The target is a ferredoxin from the FCB group.

Target sequence: MVVSGLTVQIDRSKCAGFKDCLGIAPGILDLGDDGIVRVIETEGVDREAFLEACSVCPVDVFVVLDEKGRQLIPR

Starting antibody Fv, with each chain numbered sequentially: VH: QVQLQQSGAELVKPGASVKLSCKASGYTFTYGYIYWVKQRPGQGLEWIGEILAGNGKTNFNEKFKSKATLTVDKSSSTAYMQLSSLTSEDSAVYYCTRMSYSGYWGQGTLVTVSA VL: DIQMTQSPASLSVSVGETVTITCRASENINNLLAWYQQKQGKSPQLLVYAASTLADGVPSRFSGSGSGTQYSLKINSLQSEDFGSYYCQHYFGYTLTFGGGTKLEIK

All structures and binding effects described here are computed, and none has been measured.

## Design 1

The substitution H:Tyr31His leaves predicted binding unchanged (H: and L: mark the antibody's heavy and light chains, and unprefixed residues belong to the target). In CDR-H1, the tyrosine lies against Ile24, Glu52 and Val56 and forms a hydrogen bond with Glu52. Histidine keeps these contacts, probably because it also combines a flat ring with a polar group. The starting design remains the baseline.

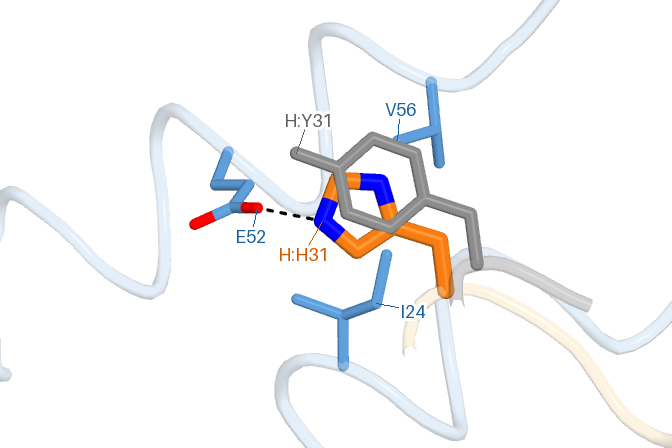
H:Tyr31His near Ile24, Glu52 and Val56, with the old side chain in gray, the new one in orange and target residues in blue. Here and below, any dashes link polar atoms that lie close in one sampled model; the text goes by what most predictions agree on, which may be fewer bonds.

## Design 2

Together, H:Tyr31Leu, H:Leu52Val and H:Ser100Gln are expected to hurt binding greatly. The variant cannot be placed reliably on the target, so its contacts are unknown. In the baseline, these positions meet the target's helices: H:Tyr31 bonds to Glu52, H:Leu52 in CDR-H2 rests on Gly23, and H:Ser100 in CDR-H3 bonds to Asp20. Valine may be too short to reach Gly23, or glutamine too long for the serine's place, but the effects cannot be separated. The baseline is kept.

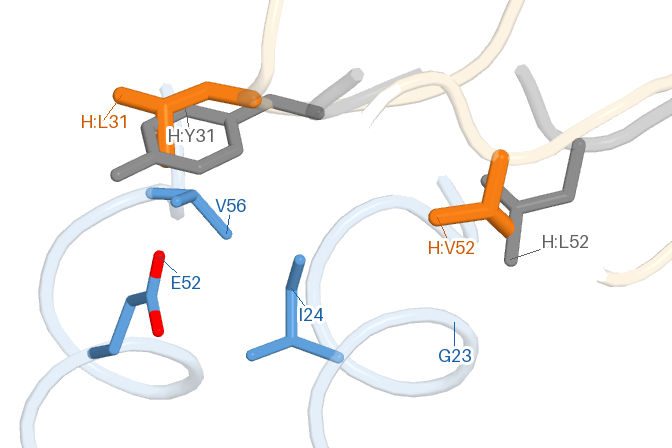
H:Tyr31Leu and H:Leu52Val with Gly23, Ile24, Glu52 and Val56.

## Design 3

With H:Glu50Gly and L:Tyr91Phe, predicted binding is sharply reduced, and the pair is discarded. The model of the complex is too uncertain to interpret. In the baseline, H:Glu50 in CDR-H2 forms a salt bridge with Lys19, which glycine cannot do. L:Tyr91 in CDR-L3 covers the loop of Ala16, Gly17 and Phe18 and hydrogen-bonds to the Ala16 backbone, whereas phenylalanine lacks a hydroxyl. Either missing polar group could account for the result.

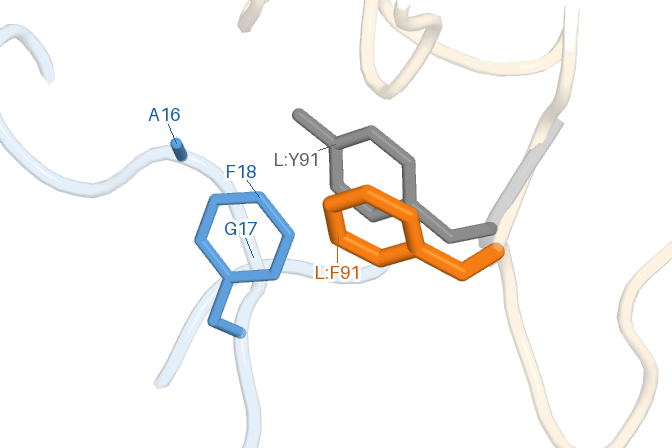
L:Tyr91Phe, overlaid on the baseline pose, beside Ala16, Gly17 and Phe18.

## Design 4

H:Met99Leu makes no appreciable difference to predicted binding. Methionine and leucine at this CDR-H3 position both only graze Phe18, so exchanging one hydrophobic side chain for another seems to matter little. The baseline retains methionine.

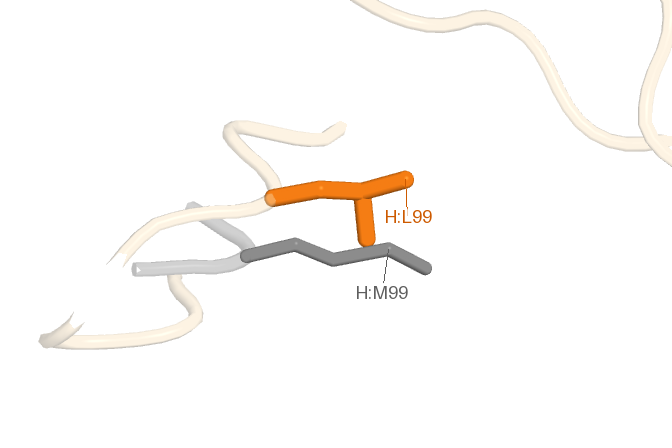
H:Met99Leu, with no target residue close enough to be drawn.

## Design 5

Combining L:Tyr91Trp with L:Tyr94Gly, both in CDR-L3, greatly reduces predicted binding. No dependable binding mode emerges. The baseline's L:Tyr94 lies against Lys19 and Leu31 and hydrogen-bonds to Asp30 on a target strand, and glycine has no side chain to do either. Tryptophan may also be too bulky beside the Ala16 loop. Neither substitution is carried forward.

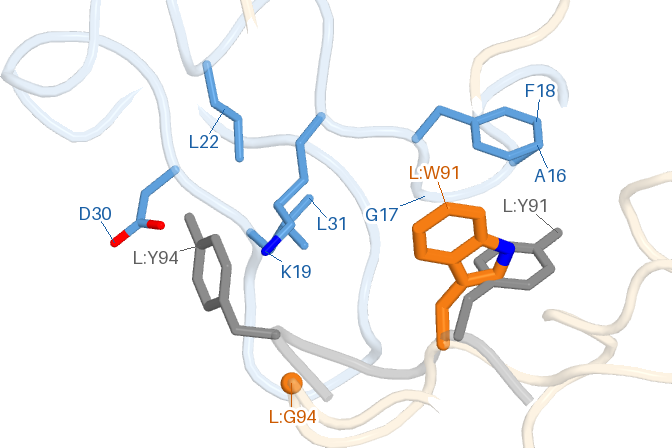
L:Tyr91Trp and L:Tyr94Gly with Ala16 through Lys19, Leu22, Asp30 and Leu31.

## Design 6

Predicted binding is about the same after H:Tyr31Leu, H:Ser100Asn and L:Tyr91Asn. H:Leu31 keeps the nonpolar contacts of the tyrosine but loses the bond to Glu52. H:Asn100 gives up the bond to Asp20 and leans on Phe18. L:Asn91 lacks the ring's packing but bonds to the backbone of both Ala16 and Gly17, while L:Leu32 gains contact with Ala16.

Gains and losses may cancel. The result suggests that a small hydrogen-bonding side chain can serve at L:91, and that H:Tyr31Leu alone is unlikely to explain design 2. The baseline does not change.

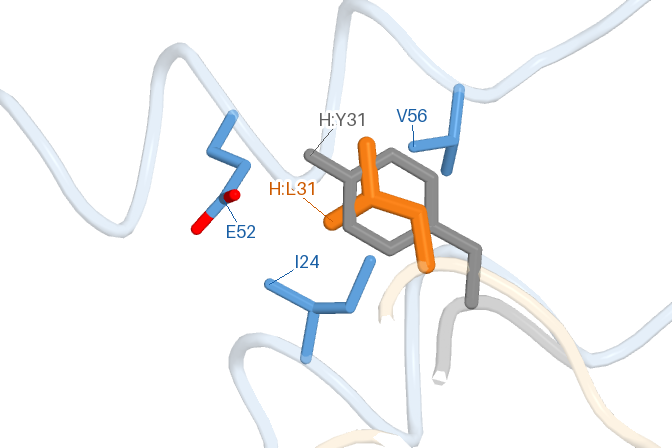
H:Tyr31Leu beside Ile24, Glu52 and Val56.

## Design 7

L:Leu32Ile, in CDR-L1, improves predicted binding. Both side chains sit against Gly35, where the absence of a target side chain lets a hydrophobic group approach the backbone. Isoleucine's different branching may fit better, but the contacts do not explain the gain: the only change is that H:Tyr101 in CDR-H3 loses its hydrogen bond to the Ala16 backbone. This design becomes the baseline.

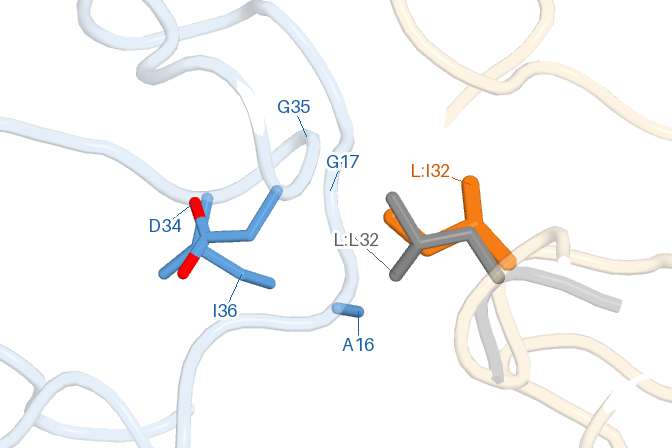
L:Leu32Ile with Ala16, Gly17, Asp34, Gly35 and Ile36.

## Design 8

On the new baseline, H:Tyr31His is expected neither to help nor to hurt. Histidine preserves the tyrosine's contact with Ile24 and its bond to Glu52, and also reaches Val56, which the tyrosine no longer does. As in design 1, the two rings appear interchangeable, and tyrosine is kept.

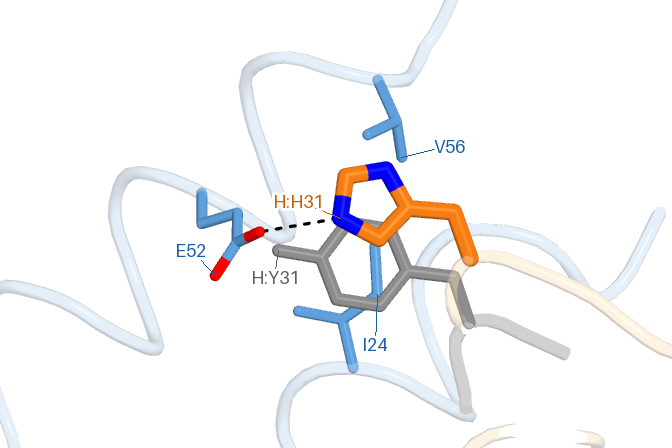
H:Tyr31His next to Ile24, Glu52 and Val56.

## Design 9

The set of H:Tyr31His, H:Gly103Asp and L:Phe92Leu is expected to help binding. H:His31 still touches Ile24 and bonds to Glu52, though it packs less against the latter. Position H:103 in CDR-H3 has no consistent target contact before or after. In CDR-L3, L:Leu92 only brushes Asp34 and Gly35, which the phenylalanine lay against. H:Tyr101 regains its bond to the Ala16 backbone.

Because histidine alone is neutral, the gain probably involves one or both of the other substitutions, perhaps through a shift in the loops. All three enter the baseline.

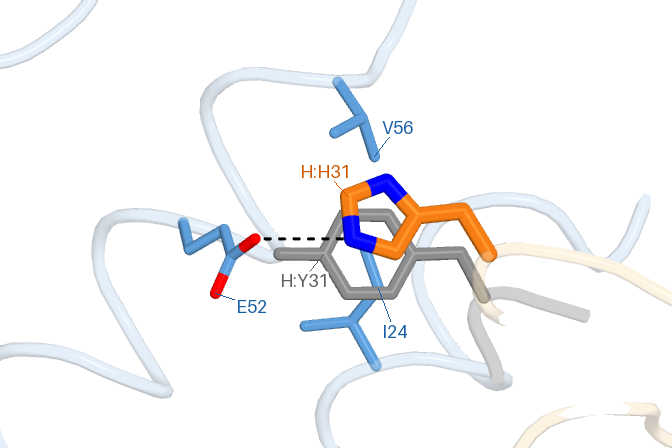
H:Tyr31His with Ile24, Glu52 and Val56.

## Design 10

H:Tyr101Val with L:Gly93Tyr causes a large reduction in predicted binding, and both are dropped. The position of the variant on the target is uncertain. In the baseline, H:Tyr101 spans Ala16, Phe18, Pro58 and Val59, a largely nonpolar patch formed by target loops. Valine is probably too small to cover it and has no side-chain group to bond to Ala16. L:Gly93 in CDR-L3 sits just within reach of Lys19 and Leu31, where an added ring could disturb neighboring contacts.

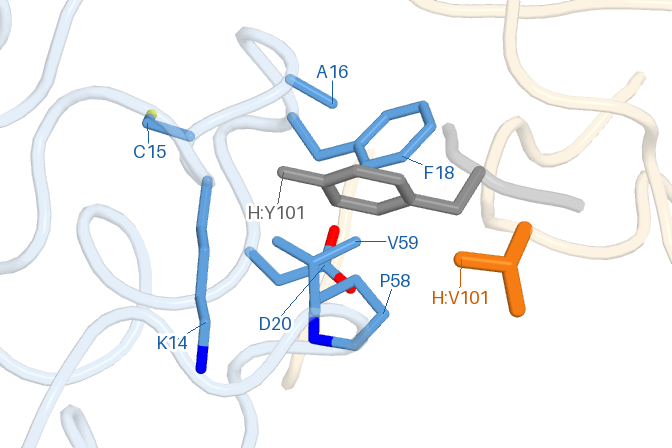
H:Tyr101Val with Ala16, Phe18, Asp20, Pro58 and Val59.

## Design 11

Substituting H:Tyr101Phe, L:Tyr49Phe and L:Gly93Phe is expected to hurt considerably. This complex cannot be modeled with confidence. Phenylalanine preserves the rings of H:Tyr101 and of framework residue L:Tyr49, both of which meet Ala16 and Phe18 in the baseline, but removes their hydroxyls. The ring at L:93, a feature shared with design 10, is another possible cause. The baseline stands.

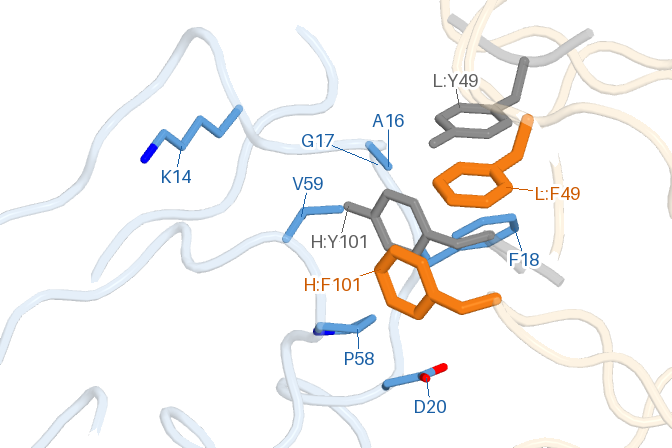
H:Tyr101Phe and L:Tyr49Phe with Ala16, Gly17, Phe18, Pro58 and Val59.

## Design 12

After L:Thr53Ile, predicted binding is essentially unchanged. Neither the polar threonine nor the nonpolar isoleucine makes a lasting target contact from this CDR-L2 position, which is consistent with the lack of effect. Threonine stays in the baseline.

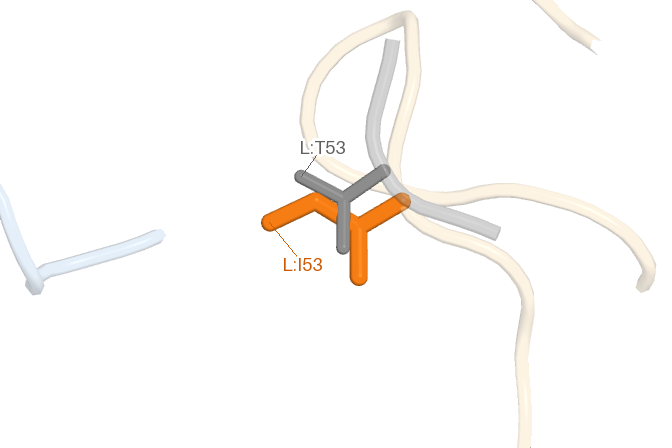
L:Thr53Ile, with no target residue near enough to be shown.

## Design 13

When H:Leu52Ile, L:Gly93Phe and L:Tyr94Trp are combined, predicted binding is much reduced. H:Ile52 keeps the contact with Gly23, and L:Phe93 now presses against Leu31, Asp33 and Gly35. L:Trp94 stays on Lys19 and reaches Leu22, but loses the tyrosine's contact with Leu31 and its bond to Asp30. H:Tyr35 also loses its hydrogen bond to Lys19.

The larger rings may disrupt the polar network around Lys19 and Asp30 at a cost that the added packing does not repay, although no substitution is isolated. None is retained.

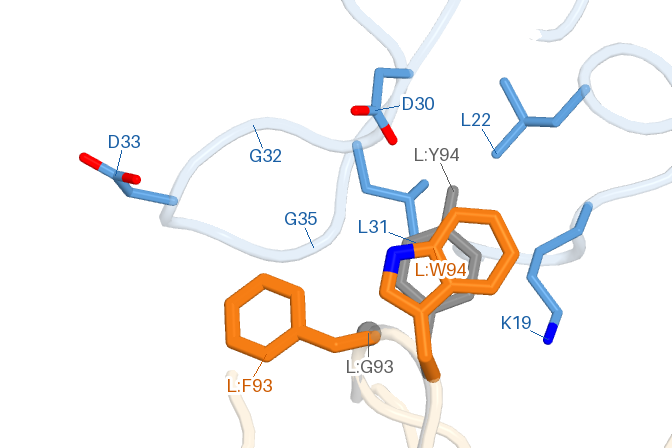
L:Tyr94Trp and L:Gly93Phe with Lys19, Leu22, Asp30, Leu31, Asp33 and Gly35.

## Design 14

Pairing H:Gly32Ser, in CDR-H1, with L:Thr53Ile improves predicted binding. Neither position contacts the target consistently, before or after. Elsewhere, H:Leu52 gains contact with Pro26 and H:Tyr101 with Asp20, while the hydrogen bonds from H:His31 to Glu52 and from H:Tyr101 to Ala16 disappear.

L:Thr53Ile alone is neutral on the same baseline, which points to the serine, by itself or in combination. Serine is less flexible than glycine and may restrain CDR-H1, though the contacts do not establish this. Both substitutions join the baseline.

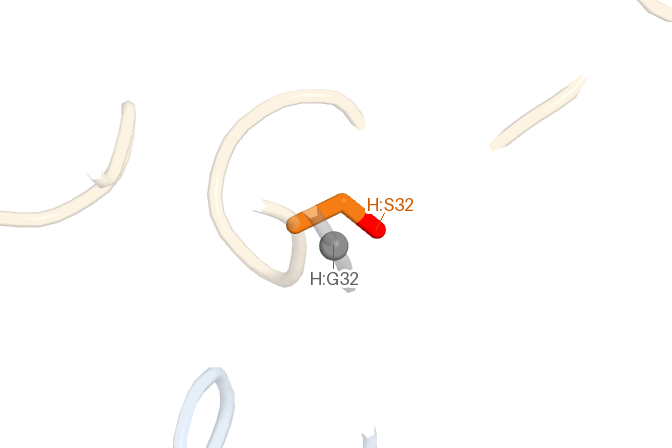
H:Gly32Ser, with no target residue within drawing range.

## Design 15

L:Tyr49Ser, L:Tyr91Phe and L:Tyr94Arg together lower predicted binding severely. No trustworthy arrangement of the complex is obtained. Serine removes the ring that lies on Ala16 and Phe18, and phenylalanine removes the hydroxyl available to the Ala16 backbone. Arginine could in principle pair with Asp30, but it brings a positive charge near Lys19. Any of these may contribute, and the baseline is kept.

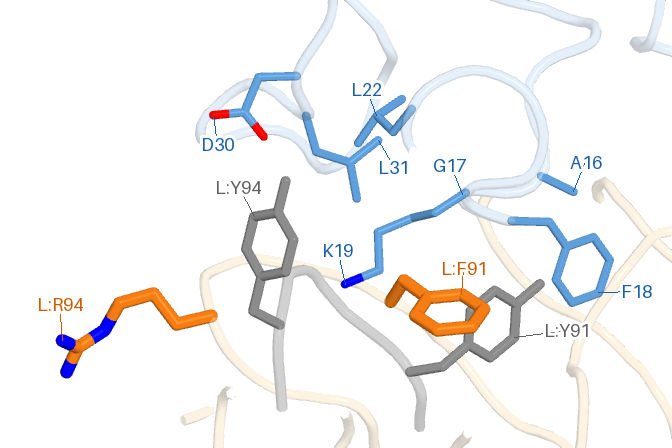
L:Tyr91Phe and L:Tyr94Arg with Ala16 through Lys19, Leu22, Asp30 and Leu31.

## Final design and target preferences

Design 14 is the best overall, carrying H:Tyr31His, H:Gly32Ser, H:Gly103Asp, L:Leu32Ile, L:Thr53Ile and L:Phe92Leu. Its predicted binding is greatly improved over the starting design, and its interface is modeled with moderate confidence.

Final sequence: VH: QVQLQQSGAELVKPGASVKLSCKASGYTFTHSYIYWVKQRPGQGLEWIGEILAGNGKTNFNEKFKSKATLTVDKSSSTAYMQLSSLTSEDSAVYYCTRMSYSDYWGQGTLVTVSA VL: DIQMTQSPASLSVSVGETVTITCRASENINNILAWYQQKQGKSPQLLVYAASILADGVPSRFSGSGSGTQYSLKINSLQSEDFGSYYCQHYLGYTLTFGGGTKLEIK

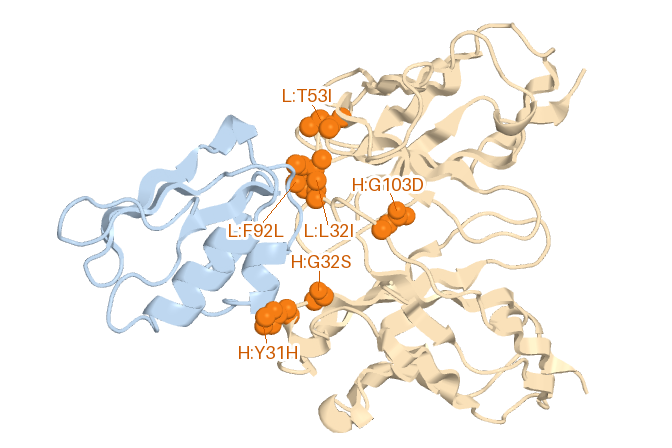
The whole final complex, with the target in pale blue, the antibody in pale orange and side chains that differ from the start as orange spheres.

The predictions favor preserving the contacts around the target loop from Ala16 to Lys19. Its nonpolar surface is covered by the rings of H:Tyr101, L:Tyr49 and L:Tyr91, with L:Ala50 against Ala16 and H:Tyr101 extending to Pro58 and Val59. Position L:91 appears to need a suitably sized hydrogen-bond donor for the Ala16 backbone, either tyrosine or asparagine. Lys19 is served by an acid at H:50, a hydroxyl at H:35 and the rings of H:Tyr33 and L:Tyr94, the last also bonding to Asp30.

Around this center, the models retain leucine at H:52 over Gly23 and Pro26, a small polar residue at H:100 near Asp20, and L:Asn30 bonded to the Asp34 backbone. Position H:31 accepts tyrosine, histidine or leucine against Ile24, and its bond to Glu52 seems dispensable. The predicted gains come from modest changes at or beyond the edge of the interface, with only L:Leu32Ile shown to help alone.

The predictions disfavor designs that remove H:Glu50, replace H:Tyr101, L:Tyr49 or L:Tyr94, put valine or isoleucine at H:52, put phenylalanine or tryptophan at L:91, or add a ring at L:93. Each of these appears only alongside other substitutions, so its individual cost remains uncertain.